Interviewer: The site is a largely helical surface where greasy side chains lie among charged and amide groups, so a binder has to cover the former without stranding the latter. The target is a GntR family transcriptional regulator from Rhodobacterales: MSEPSIKPAAIAEIIAEEIIRGDIAQGARLGQDHIAERFNCSHVPVREALQRLVQMELATFIPKRGVRAFSLSDADQDDILEMRLALEPMALTKAVANFTPEDMQQMEIFRLACDNAKDPISWEKANRQFHLEILKPCARPLLLGRIEQLQRLSAQRFHARWRETWRSTSDKDHVAILHAMERREDKTAATILRRHLSRG

The starting design is an 88-residue minibinder: MSEEAKKVKKVLEKFLKSRDFKELWKELEKVLGEDEPNEEVKRLFEKYVKKYDAEEIVDAILEYMEIYGEDFVFALLWALYEVSRKKR

Here is the predicted structure of the unmutated complex.
Amino acid sequence: MSEPSIKPAAIAEIIAEEIIRGDIAQGARLGQDHIAERFNCSHVPVREALQRLVQMELATFIPKRGVRAFSLSDADQDDILEMRLALEPMALTKAVANFTPEDMQQMEIFRLACDNAKDPISWEKANRQFHLEILKPCARPLLLGRIEQLQRLSAQRFHARWRETWRSTSDKDHVAILHAMERREDKTAATILRRHLSRG
Amino acid sequence: MSEEAKKVKKVLEKFLKSRDFKELWKELEKVLGEDEPNEEVKRLFEKYVKKYDAEEIVDAILEYMEIYGEDFVFALLWALYEVSRKKR
Repeated sequence: MSEPSIKPAAIAEIIAEEIIRGDIAQGARLGQDHIAERFNCSHVPVREALQRLVQMELATFIPKRGVRAFSLSDADQDDILEMRLALEPMALTKAVANFTPEDMQQMEIFRLACDNAKDPISWEKANRQFHLEILKPCARPLLLGRIEQLQRLSAQRFHARWRETWRSTSDKDHVAILHAMERREDKTAATILRRHLSRG
Repeated sequence: MSEEAKKVKKVLEKFLKSRDFKELWKELEKVLGEDEPNEEVKRLFEKYVKKYDAEEIVDAILEYMEIYGEDFVFALLWALYEVSRKKR
């Protein structure tokens, strides 16, 4: 009989985060049988989840070799940072002009999520969302979509290099960015963000 | 479902009937100990429960804890985001 089963989107999200944080090695095979057994479901939602991961550019389909997790070099990560430094301060400047009190509340949720994170994995998820939320009021869907993907790919470097030294502390730059935004100081907000991104 | 998630679920279900914030936090302290939310998070939760559907918020918290394995405070904050986003 029918039974509740995990949705393909949830499977994809869980595996996506495991790929990003390195629990699933770069280039590793994403086997349908293993995943179906792990999530106690049929192969139908698993195949759909794998298609989602390929669409998210977190996995690649290779004929006769199956679906494999993405692989990023140090040079790829340098390119990602350069693109983020070009795009995100510009998007933030536009966001400062447009945000609503409701937008600010969404940003504050993720500032709090960062400050209250108990481990580096949770912190990075919250930090990634914080950096996206501060940009959303720029109201540029194509730009935001590209930035979101860059931010997702950039998380791999945190997990590969910085996770071991992470500490639970309040992020002064997050507070300073929101303070500048609240005062509608777009240049100040963008400068703080640029400096913040350059340190990572 | 973890034992912590089961205990949190019972406390949240009781809260939906009583709507007593002091009782809620007192009971959650017993379950979560050092992992209980701080005052800033508690105030945000209370603000959202007064503005949005409390049952939707609680359901979202439990979904994040049960399906995604998130700790309570993380699940709470993401739930507030999800419920408020849908109402915009």

What kind of evidence do we have?

Designer: Every structure is a computed prediction, and every outcome comes from scoring the modelled interface, with nothing measured. The binder faces the target mainly with helices 3 and 5. Swaps are always in the binder, and residues numbered 100 or above are always the target's.

Interviewer: The first mutant combines Asp71His in a loop with Leu77Ile and Tyr81Thr in helix 5. How does it fare?

Designer: It ranks far lower than the start. Leu77 originally rests against Leu112 and Ala113, and Tyr81 covers Gln106, Ile109 and Phe110 while hydrogen bonding to Glu133 and Lys136. Asp71 only grazes Ser122. The mutant has no reliable placement, so losing the tyrosine's reach is only a plausible cause.

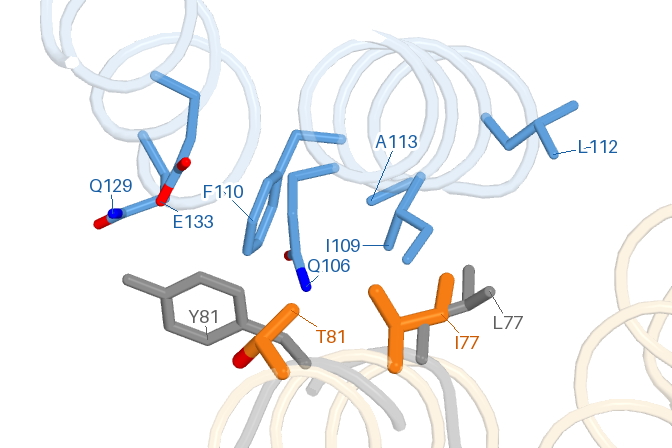
Tyr81Thr and Leu77Ile near Ile109, Phe110, Leu112 and Glu133, with old side chains gray, new ones orange and target residues blue. Here and below, any dashes link polar atoms that lie close in one sampled model; a bond that most other predictions lack is treated as absent in the text.

Interviewer: What about Lys47Glu and Tyr48Phe in helix 3, with Arg85Lys in helix 5?

Designer: That mutant is superior by the score and becomes the current lead. Position 47 gives up a hydrogen bond to Gln105, Phe48 lies against Gln105 and Ile109 as the tyrosine does, and position 85 still just brushes Gln106. Shedding a hydroxyl beside an isoleucine might help, but the contacts neither explain the gain nor single out a swap.

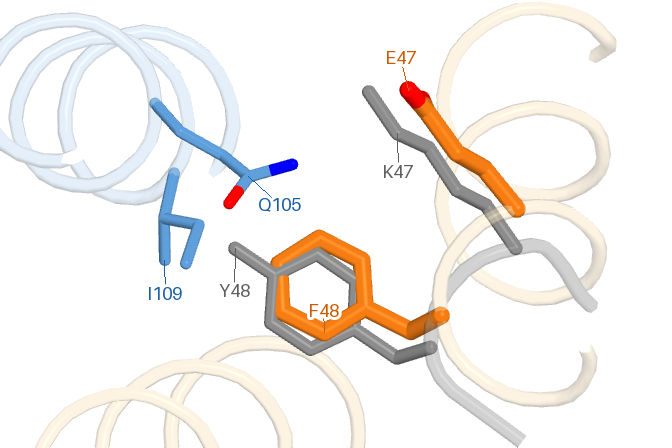
Tyr48Phe and Lys47Glu beside Gln105 and Ile109.

Interviewer: And Trp78Tyr, in helix 5?

Designer: The rank is essentially unchanged, so Trp78 stays. The tryptophan touches Phe110, Lys125 and Gln129, whereas the smaller tyrosine keeps only Phe110. That suggests the contact between aromatic rings is the useful part.

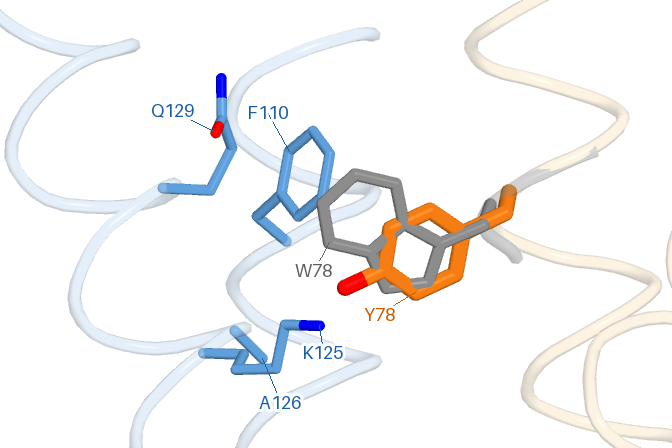
Trp78Tyr with Phe110, Lys125 and Gln129.

Interviewer: What does Tyr81Gly do?

Designer: It is predicted to impair binding. Glycine leaves only a backbone hydrogen bond to Gln106, losing the cover over Ile109 and Phe110 and the bonds to Glu133 and Lys136. Binder Tyr68 gains contact with target Glu13 and Ile14, while Lys85 ends up near the like charge of Lys136. This lone swap shows that the tyrosine matters, probably because its ring suits the greasy patch and its hydroxyl the polar rim, though glycine may also loosen the helix.

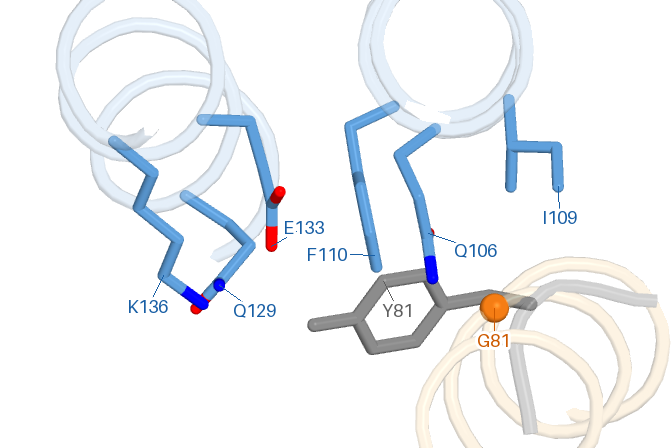
Tyr81Gly facing Gln106, Ile109, Phe110, Glu133 and Lys136.

Interviewer: Next come Glu40Tyr and Val41Tyr in helix 3, with Trp78Gln.

Designer: They are far inferior by the score, and no dependable complex emerges. In the current lead, Glu40 pairs with Arg111 and leans on Leu112, despite the nearby negative charge of Glu108, while Val41 skims Asn116. Removing that salt bridge, adding bulky rings and taking the aromatic away from Phe110 could each contribute.

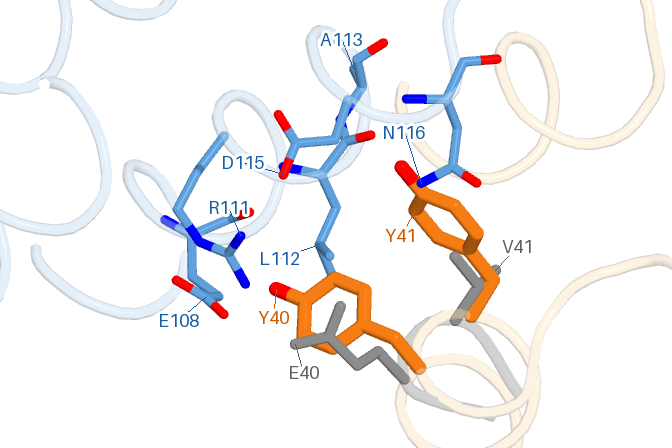
Glu40Tyr and Val41Tyr, laid onto the earlier design's pose, near Glu108, Arg111, Leu112 and Asn116.

Interviewer: How about Phe74Gln, in helix 5?

Designer: This swap is predicted to improve binding, and the mutant takes over as the current lead. Phenylalanine sits against Ser122 and Ala126. Glutamine keeps Ser122, touches Ala113 and hydrogen bonds to that alanine's backbone, and binder Leu77 now reaches Ile109 too. I infer that this spot rewards a polar group long enough to reach the target's main chain.

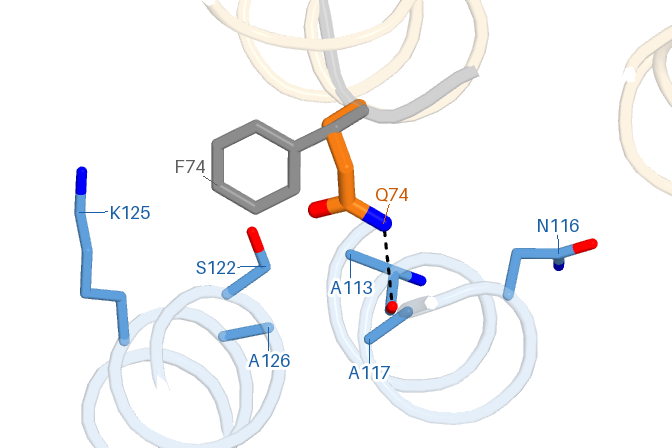
Phe74Gln among Ala113, Ser122 and Ala126.

Interviewer: What happens with Asp35Trp, in the loop before helix 3?

Designer: It ranks about level, and the current lead stands. Asp35 forms a salt bridge with Lys118, while tryptophan finds no lasting partner. Binder Glu40 also loses its unfavorable closeness to Glu108. The bridge may be worth little, as is common for exposed charges between loops.

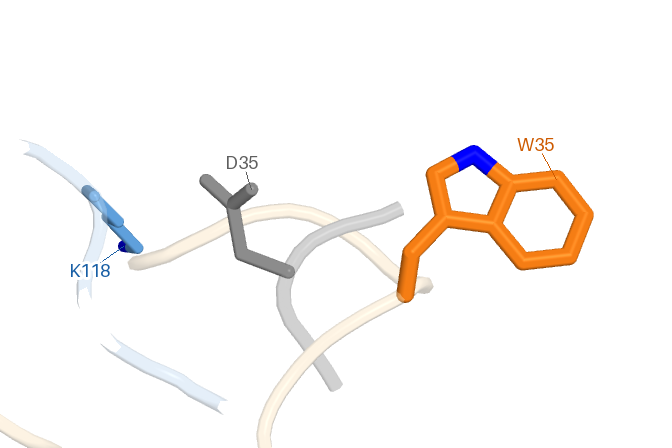
Asp35Trp near Lys118.

Interviewer: And Asp35Glu?

Designer: The score again hardly moves. Glutamate keeps the charge but only grazes Lys118. The binder also loses the Asn38 hydrogen bond to Asn116, the Glu70 salt bridge to Lys125 and the Gln74 contact with Ser122, so these outlying links seem individually modest. Asp35 stays.

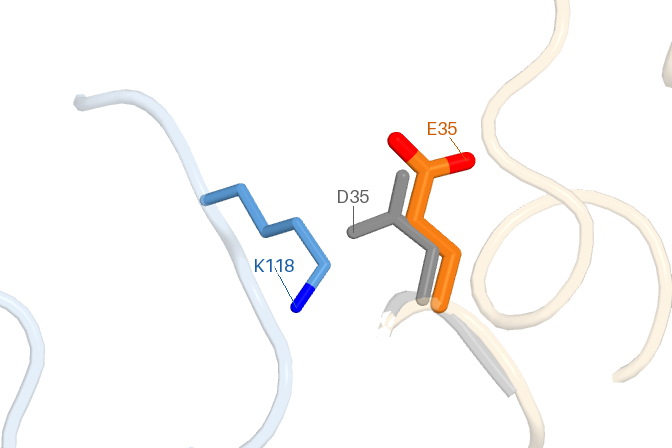
Asp35Glu near Lys118.

Interviewer: Take Asn38Ala, in that same loop, with Phe48Leu and Leu77His.

Designer: Together they rank lower. Alanine cannot make the side-chain hydrogen bond to Asn116, and Leu48 keeps Gln105 but misses Ile109. His77 retains the leucine's neighbors, Ile109, Leu112 and Ala113, but sets a polar ring among them. Binder Asp35 and Lys51 lose their salt bridges, though Glu36 picks up Lys118. Poorer hydrophobic matching is a reasonable guess, with no swap isolated.

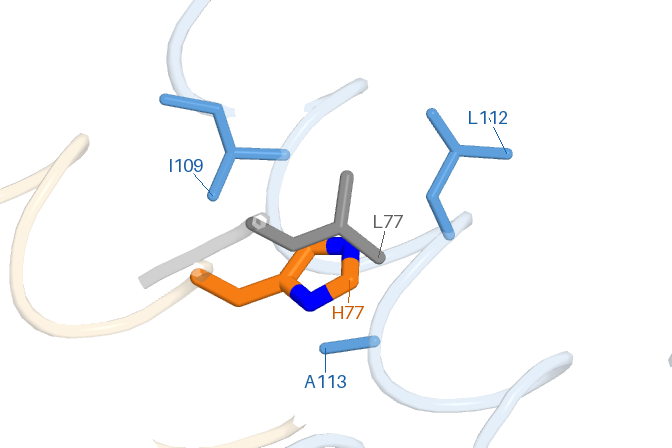
Leu77His against Ile109, Leu112 and Ala113.

Interviewer: Where do Glu47Ile, Gln74Asn and, in helix 5, Leu80Ile come out?

Designer: That mutant is inferior by the score. Position 47 remains marginal at Gln105, and Ile80 makes firmer contact with Ile109. But asparagine, one carbon shorter than glutamine, loses the bond to the Ala113 backbone, and the links from Asn38 to Asn116 and Glu70 to Lys125 also go. The shortened amide is my suspect.

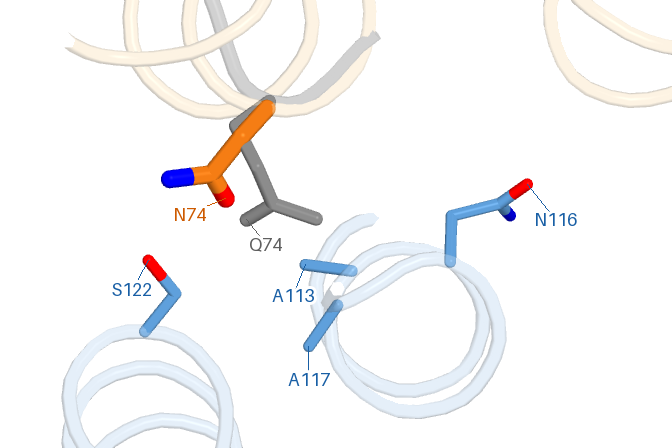
Gln74Asn near Ala113 and Ser122.

Interviewer: What of Gln74Leu, Trp78Thr and Lys85His, all in helix 5?

Designer: They are predicted to impair binding severely. Leu74 touches Ala113 and Ala117, but its side chain cannot hydrogen bond. Thr78 loses all the tryptophan's contacts, and His85 loses a faint one with Gln106. Leu77 also slips off Ile109, and Asn38 and Glu70 lose their partners. Giving up both the amide and the aromatic ring probably undermines this helix's grip.

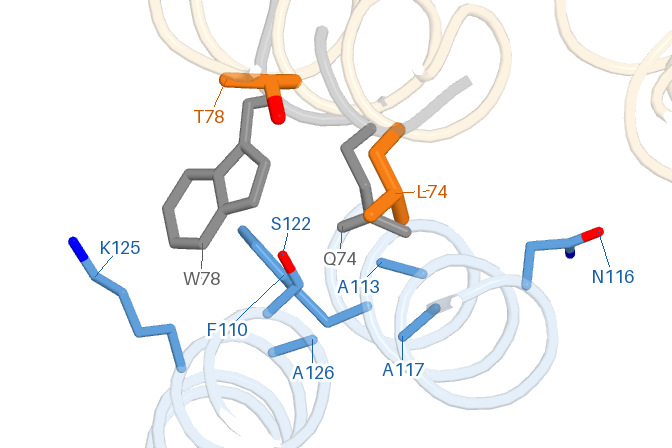
Gln74Leu and Trp78Thr near Phe110, Ala113, Ala117 and Lys125.

Interviewer: Now Phe48Glu and Leu80Glu, with Arg88Lys at the binder's tip?

Designer: The mutant ranks lower. Glu48 hydrogen bonds to Gln105 but no longer covers Ile109, and Glu80 brings a charge to that isoleucine's edge. Lys88 preserves the arginine's salt bridge to Asp103 and hydrogen bond to Gln106, and adds contact with Glu102. The carboxylates near a greasy residue look the likelier cost.

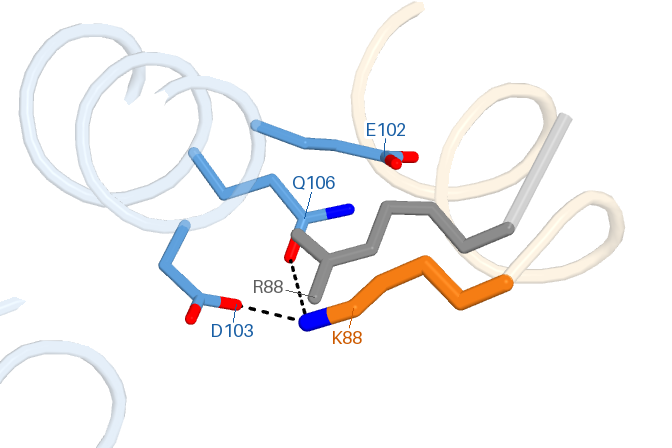
Arg88Lys with Glu102, Asp103 and Gln106.

Interviewer: And Gln74Asn, Trp78Tyr and Tyr81Ser?

Designer: By the score, they are inferior. Asn74 again misses the Ala113 backbone, and Tyr78 keeps only Phe110. Ser81 still touches Ile109 and Phe110 and bonds to Gln106, but cannot reach the tyrosine's partners Gln129, Glu133 and Lys136. Binder Lys85 gains a salt bridge with Glu133, while Lys51 loses its bridge to Glu102. Since Trp78Tyr is about neutral in the earlier background, the other swaps are more suspect.

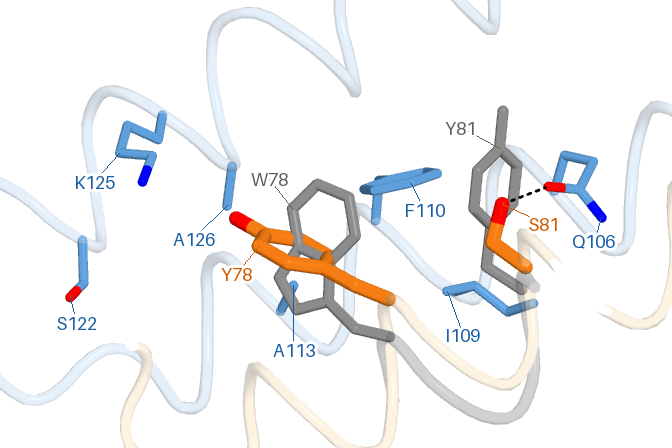
Tyr81Ser and Trp78Tyr near Gln106, Ile109, Phe110 and Lys125.

Interviewer: How does Asp35Ala with Arg88Gln and, in helix 3, Leu44Gln compare?

Designer: It roughly ties with the current lead, which stays. Position 44 trades contact with Ile109 for Leu112. The salt bridges from Asp35 to Lys118, Arg88 to Asp103 and Lys51 to Glu102 all disappear, which suggests that these peripheral charge pairs contribute little, unless the new contact compensates.

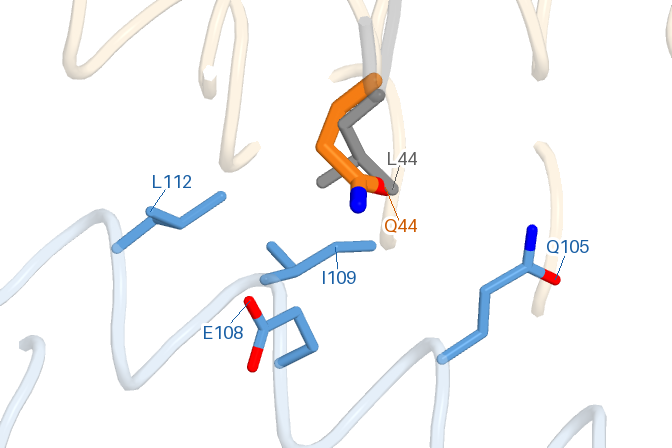
Leu44Gln near Ile109 and Leu112.

Interviewer: What about Glu47Ser, Leu80Phe and Arg88Ala?

Designer: That combination is predicted to impair binding. Ser47 has no stable contact, Ala88 gives up Asp103 and Gln106, and Phe80, despite its size, only skims Ile109. Binder Leu44 and Phe48 both come away from Ile109, and Lys51 from Glu102. Since the previous mutant tolerates losing the arginine, uncovering Ile109 may matter more.

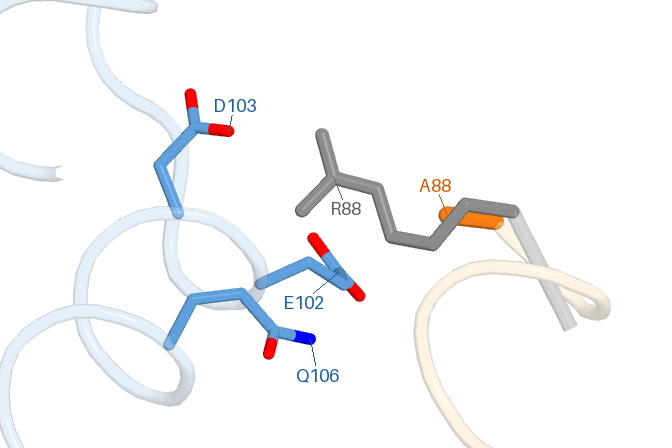
Arg88Ala beside Glu102, Asp103 and Gln106.

Interviewer: And Phe48Tyr and Lys51Leu in helix 3, with Leu80Pro?

Designer: The rank falls far lower. Tyr48 holds Ile109 but not Gln105, Leu51 cannot pair with Glu102, and Pro80 makes no steady contact. Leu77 loses Ile109, and Asn38 its bond to Asn116. Proline lacks the backbone hydrogen that a helix needs, so it may distort helix 5 right beside Tyr81, although it isn't tested alone.

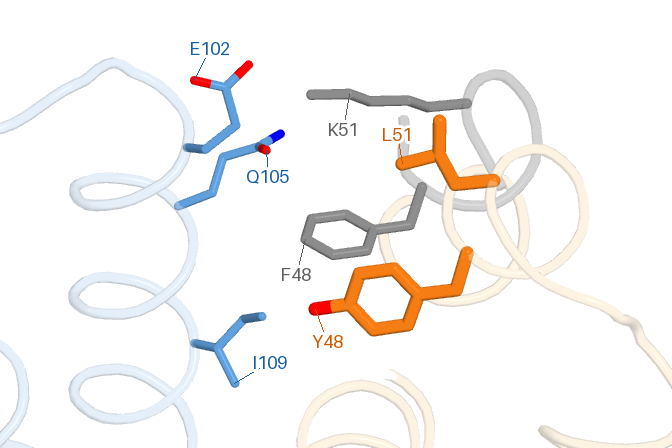
Phe48Tyr and Lys51Leu with Glu102, Gln105 and Ile109.

Interviewer: What does Asp35Gly do?

Designer: It is on a par by the score, and isn't kept. The salt bridge to Lys118 dwindles to a glancing touch. With large, acidic and tiny residues all about level, this loop position seems indifferent to its side chain.

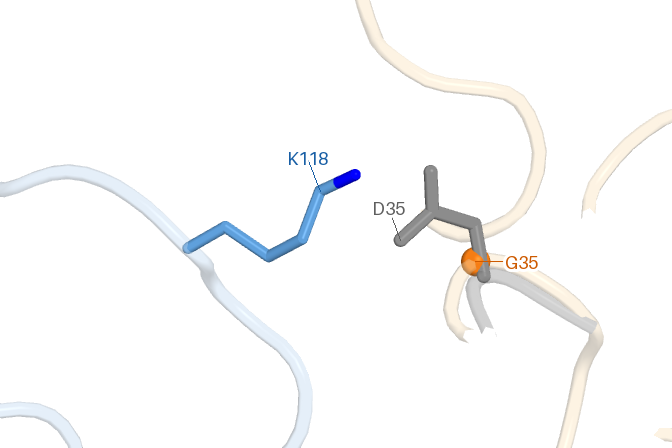
Asp35Gly near Lys118.

Interviewer: And Ser84Gln, in helix 5?

Designer: It is predicted to leave binding much the same, so Ser84 stays. Serine hydrogen bonds to Gln106, and glutamine reaches Gln105 as well. Binder Arg88 gains a bond to Thr100, but Leu44 loses Ile109. The extra bonds may merely replace bonds to water, or be offset by the lost packing.

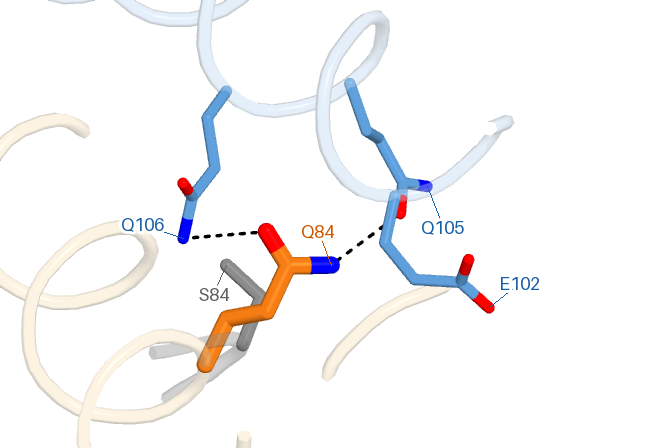
Ser84Gln near Glu102, Gln105 and Gln106.

Interviewer: Which design comes out best overall?

Designer: The one carrying Lys47Glu, Tyr48Phe, Phe74Gln and Arg85Lys. It ranks far higher than the start, and its interface is predicted with confidence. Its sequence is: MSEEAKKVKKVLEKFLKSRDFKELWKELEKVLGEDEPNEEVKRLFEEFVKKYDAEEIVDAILEYMEIYGEDFVQALLWALYEVSKKKR

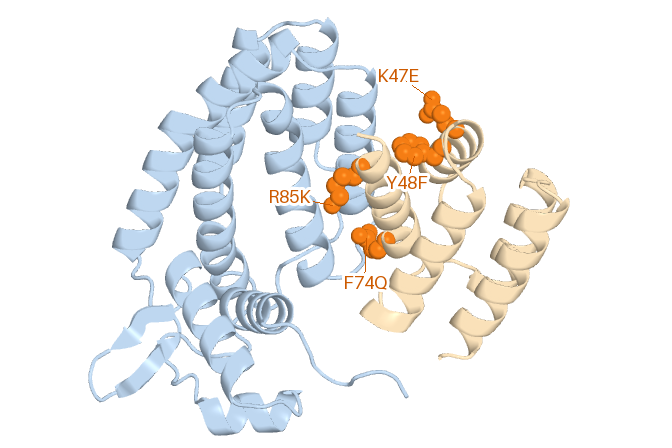
The whole final complex, with the target pale blue, the binder pale orange and side chains that differ from the start as orange spheres.

Interviewer: So what does this target want from a binder?

Designer: The predictions favor a helix 5 that matches both the greasy patch and its polar border. The clearest evidence is for Tyr81, which covers Ile109 and Phe110 and bonds to Gln129, Glu133 and Lys136, and for Gln74, which reaches the Ala113 backbone. Position 78 takes either tryptophan or tyrosine against Phe110. Less directly, the predictions favor hydrophobic Leu77 and Phe48 around Ile109, and keeping Glu40 opposite Arg111.

There is more apparent freedom at positions 35 and 84, and extra polar contacts at the edges don't reliably raise the rank. Avoid shrinking Tyr81. On the weaker evidence of combined swaps, also avoid shortening Gln74 or removing its amide, losing the ring at 78, placing charges beside Ile109 and putting proline into helix 5.